# Designing a minibinder for a Rhodobacterales SH3 domain-containing protein

The target was an SH3 domain-containing protein from Rhodobacterales.

Target sequence: MTHIFSGTAAAVALTIACGAASAQQLDVPIFEHESDGQAANCSAGTVMGLKADGDGFLSIRSGPGGNYRKLGELHNGDRITIFNGSGEWLGIAIPGGQIDQGNACQRVGPRRQLTGSGLGWVHSNWVGDIIP

Starting binder: DYLKDVFLEILEKLEKEGIKITYKTFRALFIEYLKNDPEYKKRFKKKSWNDIKNEFKRAMIEVFIAAGLPDELASFFKN

Predicted structure:
Amino acid sequence: MTHIFSGTAAAVALTIACGAASAQQLDVPIFEHESDGQAANCSAGTVMGLKADGDGFLSIRSGPGGNYRKLGELHNGDRITIFNGSGEWLGIAIPGGQIDQGNACQRVGPRRQLTGSGLGWVHSNWVGDIIP
Amino acid sequence: DYLKDVFLEILEKLEKEGIKITYKTFRALFIEYLKNDPEYKKRFKKKSWNDIKNEFKRAMIEVFIAAGLPDELASFFKN
Repeated sequence: MTHIFSGTAAAVALTIACGAASAQQLDVPIFEHESDGQAANCSAGTVMGLKADGDGFLSIRSGPGGNYRKLGELHNGDRITIFNGSGEWLGIAIPGGQIDQGNACQRVGPRRQLTGSGLGWVHSNWVGDIIP
Repeated sequence: DYLKDVFLEILEKLEKEGIKITYKTFRALFIEYLKNDPEYKKRFKKKSWNDIKNEFKRAMIEVFIAAGLPDELASFFKN
């Protein structure tokens, strides 16, 4: 008689929703460089210099150029982690992304592609207060 | 050399407190010292990311060699 299957449907819905929200694919991947002893592959930086009479934001792109897909925005004062450079563009992570955010700059092992949310490329003109 | 002076002070602090000198402990201190230092911000305001990384690497090499810490330095730059 009383079949208690009603509880199982809720668990399935939660799993699907989490998986769909977590990944944004980069057109150009960002790498954590192999551990040659340097967190220089990972520096702290701050978004700055955005003009009030301009767009007021810094675009986060899927690759190192203005012609890549826009993934998001940053504003003056936002703190970022810098992993890669390609020309004038920096491969970065925002705080609160689902990457190795607590200790990303301390790695042992080979060069590897970073994955997860909060990754993207930004133009270096708007990034200052860099500490490697 | 500004960076070398900061790095020497950090080495002295780590030794005085008996904290093992590793890249993790050393970097934690230079981040703490520099993140709110107006002199750092002024000196490094116009430098590119690559230039800053190179200046840090050079200063670390010079300071650790002069302090007689080549093994610690080697651990910073090897896998």

All structures and binding outcomes here were predicted by computation, and none was measured.

## Helices 2, 3 and 4 and the target's tail

Trial 1 combined K35R in binder helix 2 with K53Q and M60Q in helix 4. K35 had grazed target I131, K53 lay against target P132, and M60 had no regular partner. Predicted binding improved, making this the current lead. Q53 kept the proline contact, Q60 brushed target Q38 and A39, and R35 met target R79. Added packing may have outweighed repulsion between the arginines, though no change was tested alone.

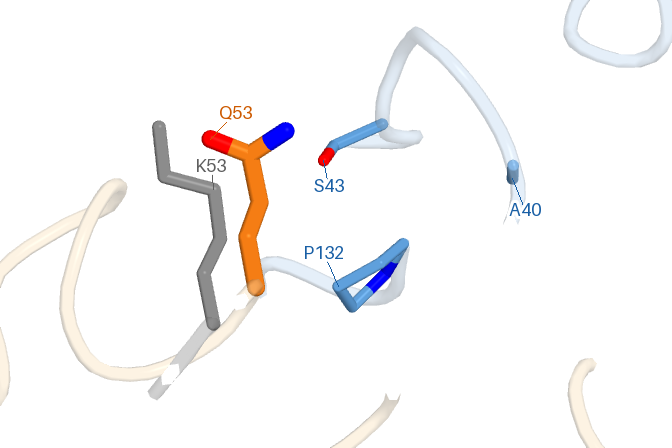
K53Q, with the old side chain gray, the new one orange, and target A40, S43 and P132 blue. The close-ups each come from a single predicted structure, whose polar contacts are dashed; the description keeps to bonds found in a majority of the models.

Trial 2 made F30L in helix 2, F76K in helix 5 and K78H in the terminal loop. F30 had touched target I131, F76 had skimmed target Q106, and K78 was free. The modelled binder held the target more firmly, and all three changes were kept. The new side chains made no lasting contacts, but binder R27 gained a hydrogen bond to the target I131 backbone, suggesting an indirect benefit.

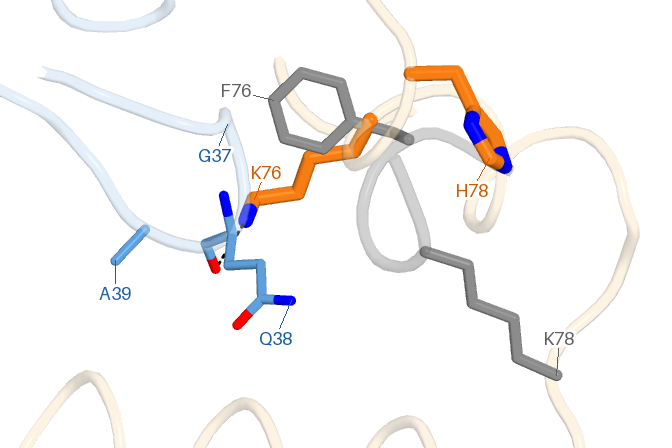
K78H and F76K near target G37, Q38 and A39, with the old binder overlaid on the new pose.

Trial 3 made Y40V in helix 3, where the tyrosine had hydrogen-bonded to the target I130 backbone and leaned on I131. Predicted engagement waned sharply, and the change was dropped. Valine made neither contact, and binder K41 lost its salt bridge to target D129. New contacts elsewhere apparently could not replace the ring's reach and hydroxyl.

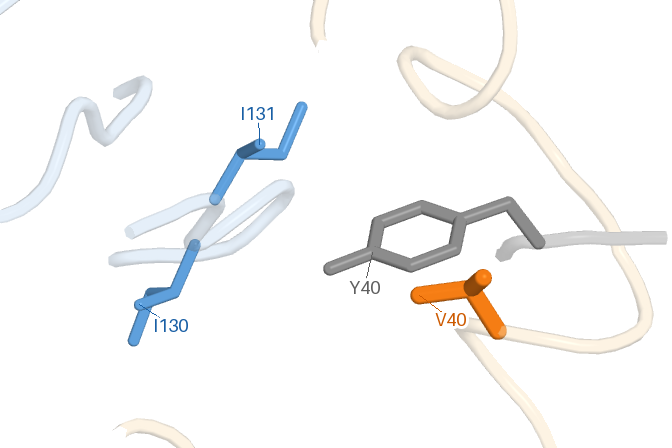
Y40V beside target I130 and I131.

Trial 4 combined R27Q, R35Q and, in helix 4, F56M. R27 had touched target C105 and bonded to the backbone of I131 and P132, while R35 met target R79 and F56 covered P132. The changes greatly lowered predicted binding and were discarded. The binder could not be placed reliably, so contacts offered no explanation.

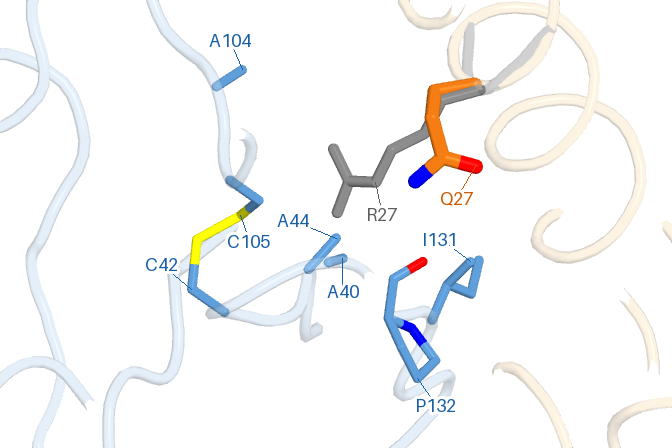
R27Q overlaid on the earlier pose, near target C105, I131 and P132.

## The binder's C-terminal end

Trial 5 made N79Q at the binder's last residue, which had no stable partner. The predicted interaction was roughly preserved, and the current lead stood. Q79 hydrogen-bonded to target D36, but such a bond from a flexible chain end probably offered little over one to water.

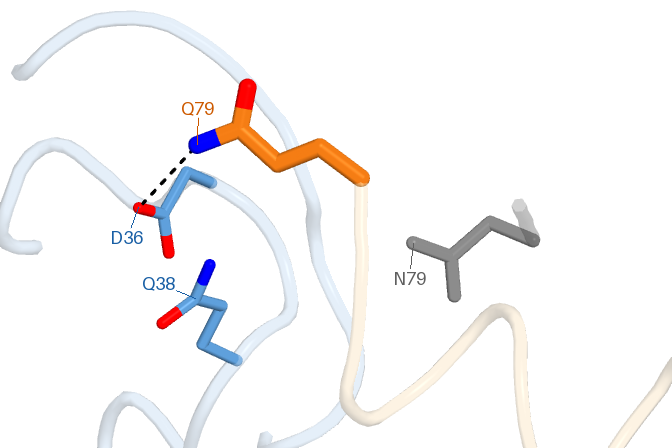
N79Q near target D36 and Q38, with the old binder overlaid on the new pose.

Trial 6, K76F, returned an unengaged lysine to the starting phenylalanine. It brought an improvement in predicted binding and joined the current lead. F76 only skimmed target Q106, but binder F77 gained contacts with target G37 and A39, so the ring may have positioned its neighbour. Trial 2's gain therefore probably came despite F76K.

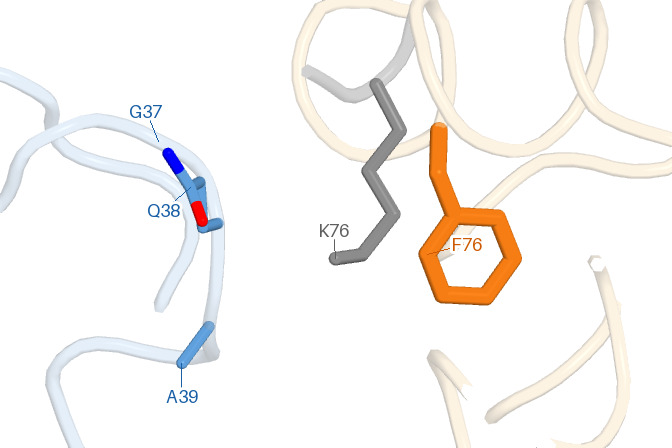
K76F near target G37, Q38 and A39.

Trial 7 made F77I in the terminal loop, where the ring had lain across target G37 through A40. The modelled binder held the target less firmly, so F77 stayed. Isoleucine reached only G37, suggesting that this stretch of mostly small residues suited a broad, flat side chain.

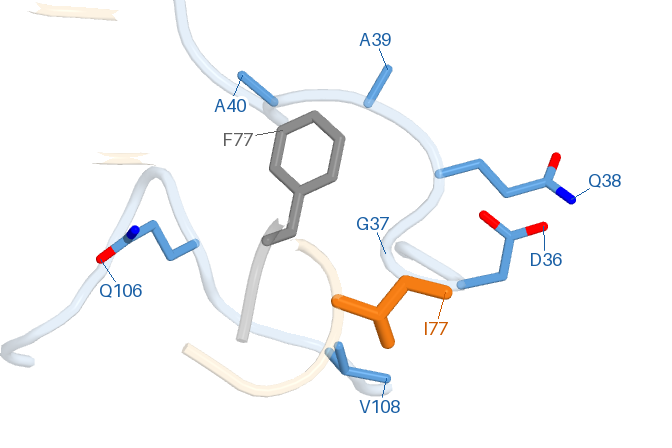
F77I beside target G37, Q38, A39 and A40.

## Around target P132, S43 and Q38

Trial 8 combined R35E, Q53T and F56L. R35 had met target R79, Q53 had brushed target A40, S43 and P132, and F56 rested on P132. Predicted engagement fell steeply, and nothing was kept. The binder moved, E35 touched target I131 instead of pairing with R79, T53 disengaged, and L56 stayed on the proline. Binder R27 lost one backbone bond, which may have contributed.

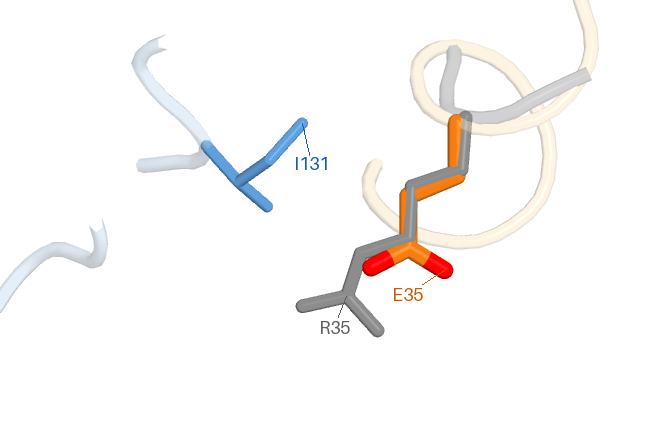
R35E near target I131, with the old binder overlaid on the new pose.

Trial 9 made R27Y, F56Y and F76L. R27 had bonded to the backbone of target I131 and P132, F56 covered that proline, and F76 skimmed target Q106. Predicted binding was much lower, leaving the current lead unchanged. Both tyrosines touched target P132, but Y27 bonded only to that residue, and L76 lost contact. One hydroxyl probably could not replace arginine's several donors.

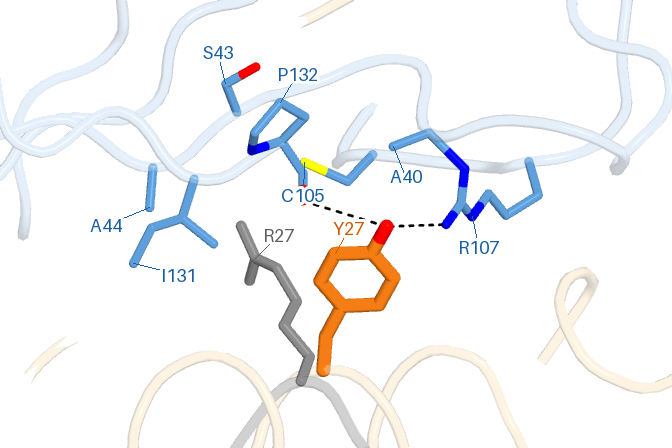
R27Y near target C105, I131 and P132.

Trial 10 combined W49Y, Q60D and F77M. W49, in helix 4, had hydrogen-bonded to target S43 and nestled among H33, I82, F83, N84 and L90. Q60 grazed target Q38, and F77 covered target G37 through A40. The predicted interaction was undermined, and the changes were dropped. D60 formed a salt bridge with target R107, which M77 also touched, but Y49 kept only I82 and L90, and binder R27 lost both backbone bonds. These losses likely outweighed the new charge pair.

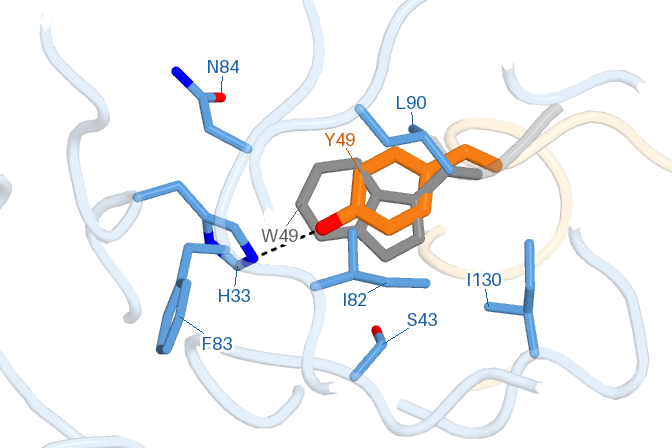
W49Y among target H33, S43, I82, F83, N84 and L90.

Trial 11 made R27L, K57H and F76Y. R27 had bonded to the target's tail, K57 in helix 4 lay along target Q38 and A39, and F76 brushed target Q106. A large decline in predicted binding followed, and none was kept. L27 merely grazed target P132, H57 disengaged, and Y76 skimmed target G37 and Q38 while binder F77 lost most of that loop. Leucine's lack of side-chain donors was one plausible cause.

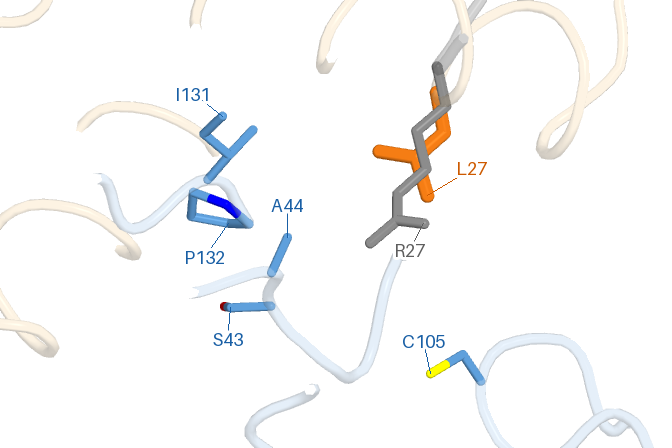
R27L near target C105, I131 and P132.

Trial 12 combined Y23T and R35P in helix 2 with F76L. Y23 had rested on target C105 and Q106, R35 on target R79, and F76 lightly on Q106. The modelled binder held the target less firmly and was set aside. It settled differently, with T23 and L76 bonding to the backbone of target Q38 and A40, respectively, and P35 touching target I131. Proline may have strained the helix, and binder W49, K57 and F77 each lost some contact.

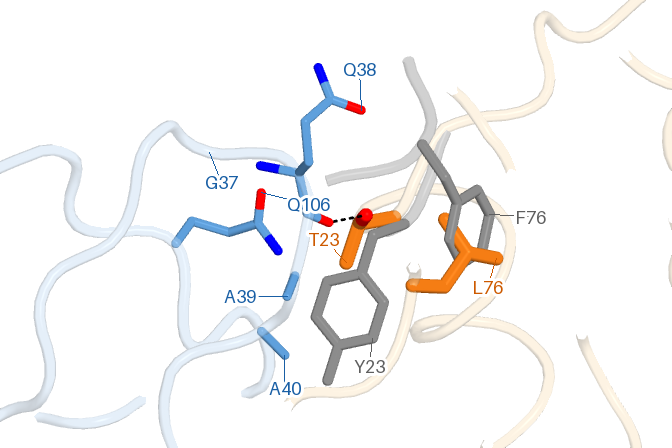
Y23T and F76L near target Q38, A40 and Q106, with the old binder overlaid on the new pose.

## The target's strands

Trial 13 made K46G, W49Y and Q53K. Loop residue K46 had been free, W49 lay on the target's strands, and Q53 brushed target A40, S43 and P132. Predicted engagement waned greatly, and the current lead stood. G46 stayed free, K53 touched target P132, and Y49 kept the bond to target S43 but lost H33 and F83 as the binder moved. That bond alone was apparently insufficient.

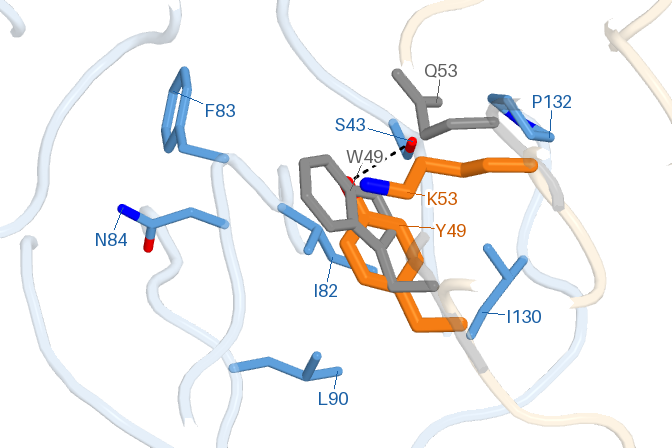
W49Y and Q53K near target S43, I82, L90 and P132.

Trial 14 combined W49Y, Q60D and H78K. W49 had covered the same strands, Q60 grazed target Q38, and H78 skimmed target Q106 and V108. The changes lowered predicted binding sharply and were discarded. K78 formed a salt bridge with target D36, D60 found no partner, and Y49 lost target H33, S43 and F83. Every W49Y variant fared worse, suggesting a need for the larger ring, though it was never tested alone.

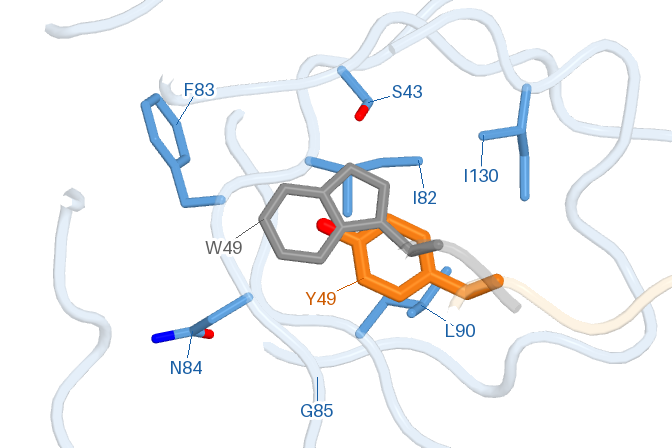
W49Y among target S43, I82, F83, N84 and L90.

## Beside target I131 and A39

Trial 15 made L34V in helix 2, where leucine had rested on target I131. The predicted interaction weakened, so L34 stayed. Valine still touched I131, but the binder moved, and its W49, K57 and F77 each lost contact area. Keeping a shorter side chain on the tail may have pulled the rest out of register.

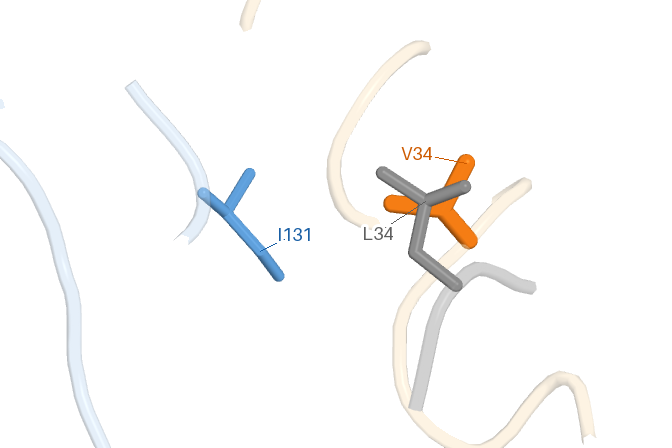
L34V beside target I131.

Trial 16 combined L30P, Y40F and Q53S. L30 and Y40 had touched target I131, Y40 also bonded to the target I130 backbone, and Q53 brushed target A40, S43 and P132. Predicted binding declined steeply, and nothing was kept. No dependable placement emerged, so a proline-disrupted helix and the missing hydroxyl remained only possible causes.

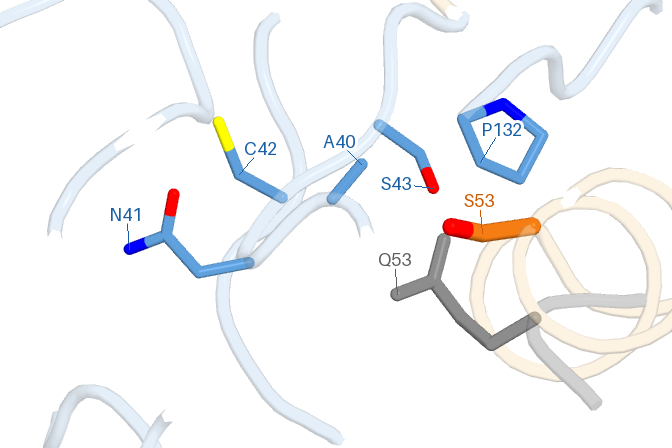
Q53S overlaid on the earlier pose, near target A40, S43 and P132.

Trial 17 made K57F, replacing the lysine that lay along target Q38 and A39. The modelled binder held the target less firmly, so K57 stayed. F57 found no lasting partner, and in the altered pose binder F77 left target G37 and Q38 and met P132. A flexible chain apparently fitted here better than a rigid ring.

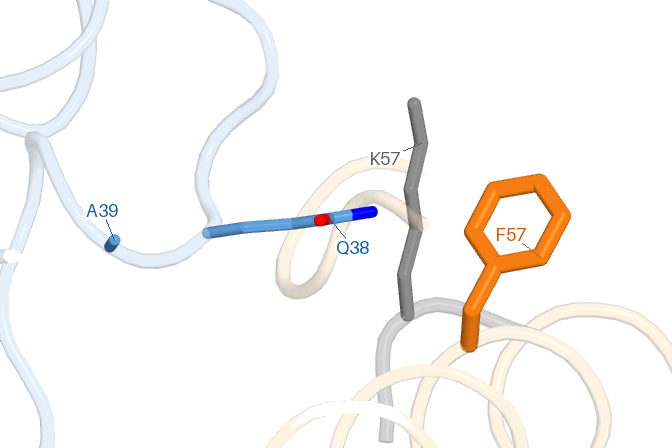
K57F near target Q38 and A39.

## The whole interface

The best design came from trial 6. It carried F30L, K35R, K53Q, M60Q and K78H, and was predicted to bind far better than the start, with a confidently modelled interface.

Final binder: DYLKDVFLEILEKLEKEGIKITYKTFRALLIEYLRNDPEYKKRFKKKSWNDIQNEFKRAQIEVFIAAGLPDELASFFHN

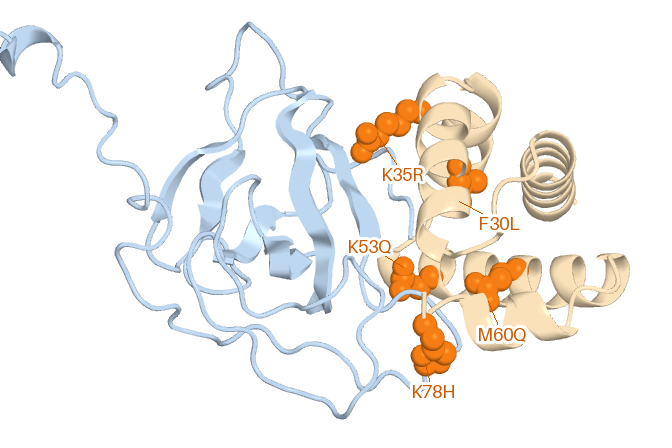
The final complex, with the target pale blue, the binder pale orange, and side chains that differ from the start as orange spheres.

The predictions favored a binder that gripped the target's tail, I130 to P132, through both backbone and side chains. Binder R27 and Y40 supplied long hydrogen-bond donors, L30, I31, L34, I52 and F56 supplied nonpolar packing, and K41 paired with target D129. They also favored large aromatics at two binder positions, W49 on the target's strands and F77 across its G37 to A40 loop, supported by F76 and a flexible K57.

They disfavored shrinking binder Y40 or L34, removing the ring at 77 and placing one at 57. On the less certain evidence of combined changes, they also disfavored replacing R27, R35, W49 or F56, or putting proline in helix 2. New polar contacts at the rim did not make up for losses at these anchors.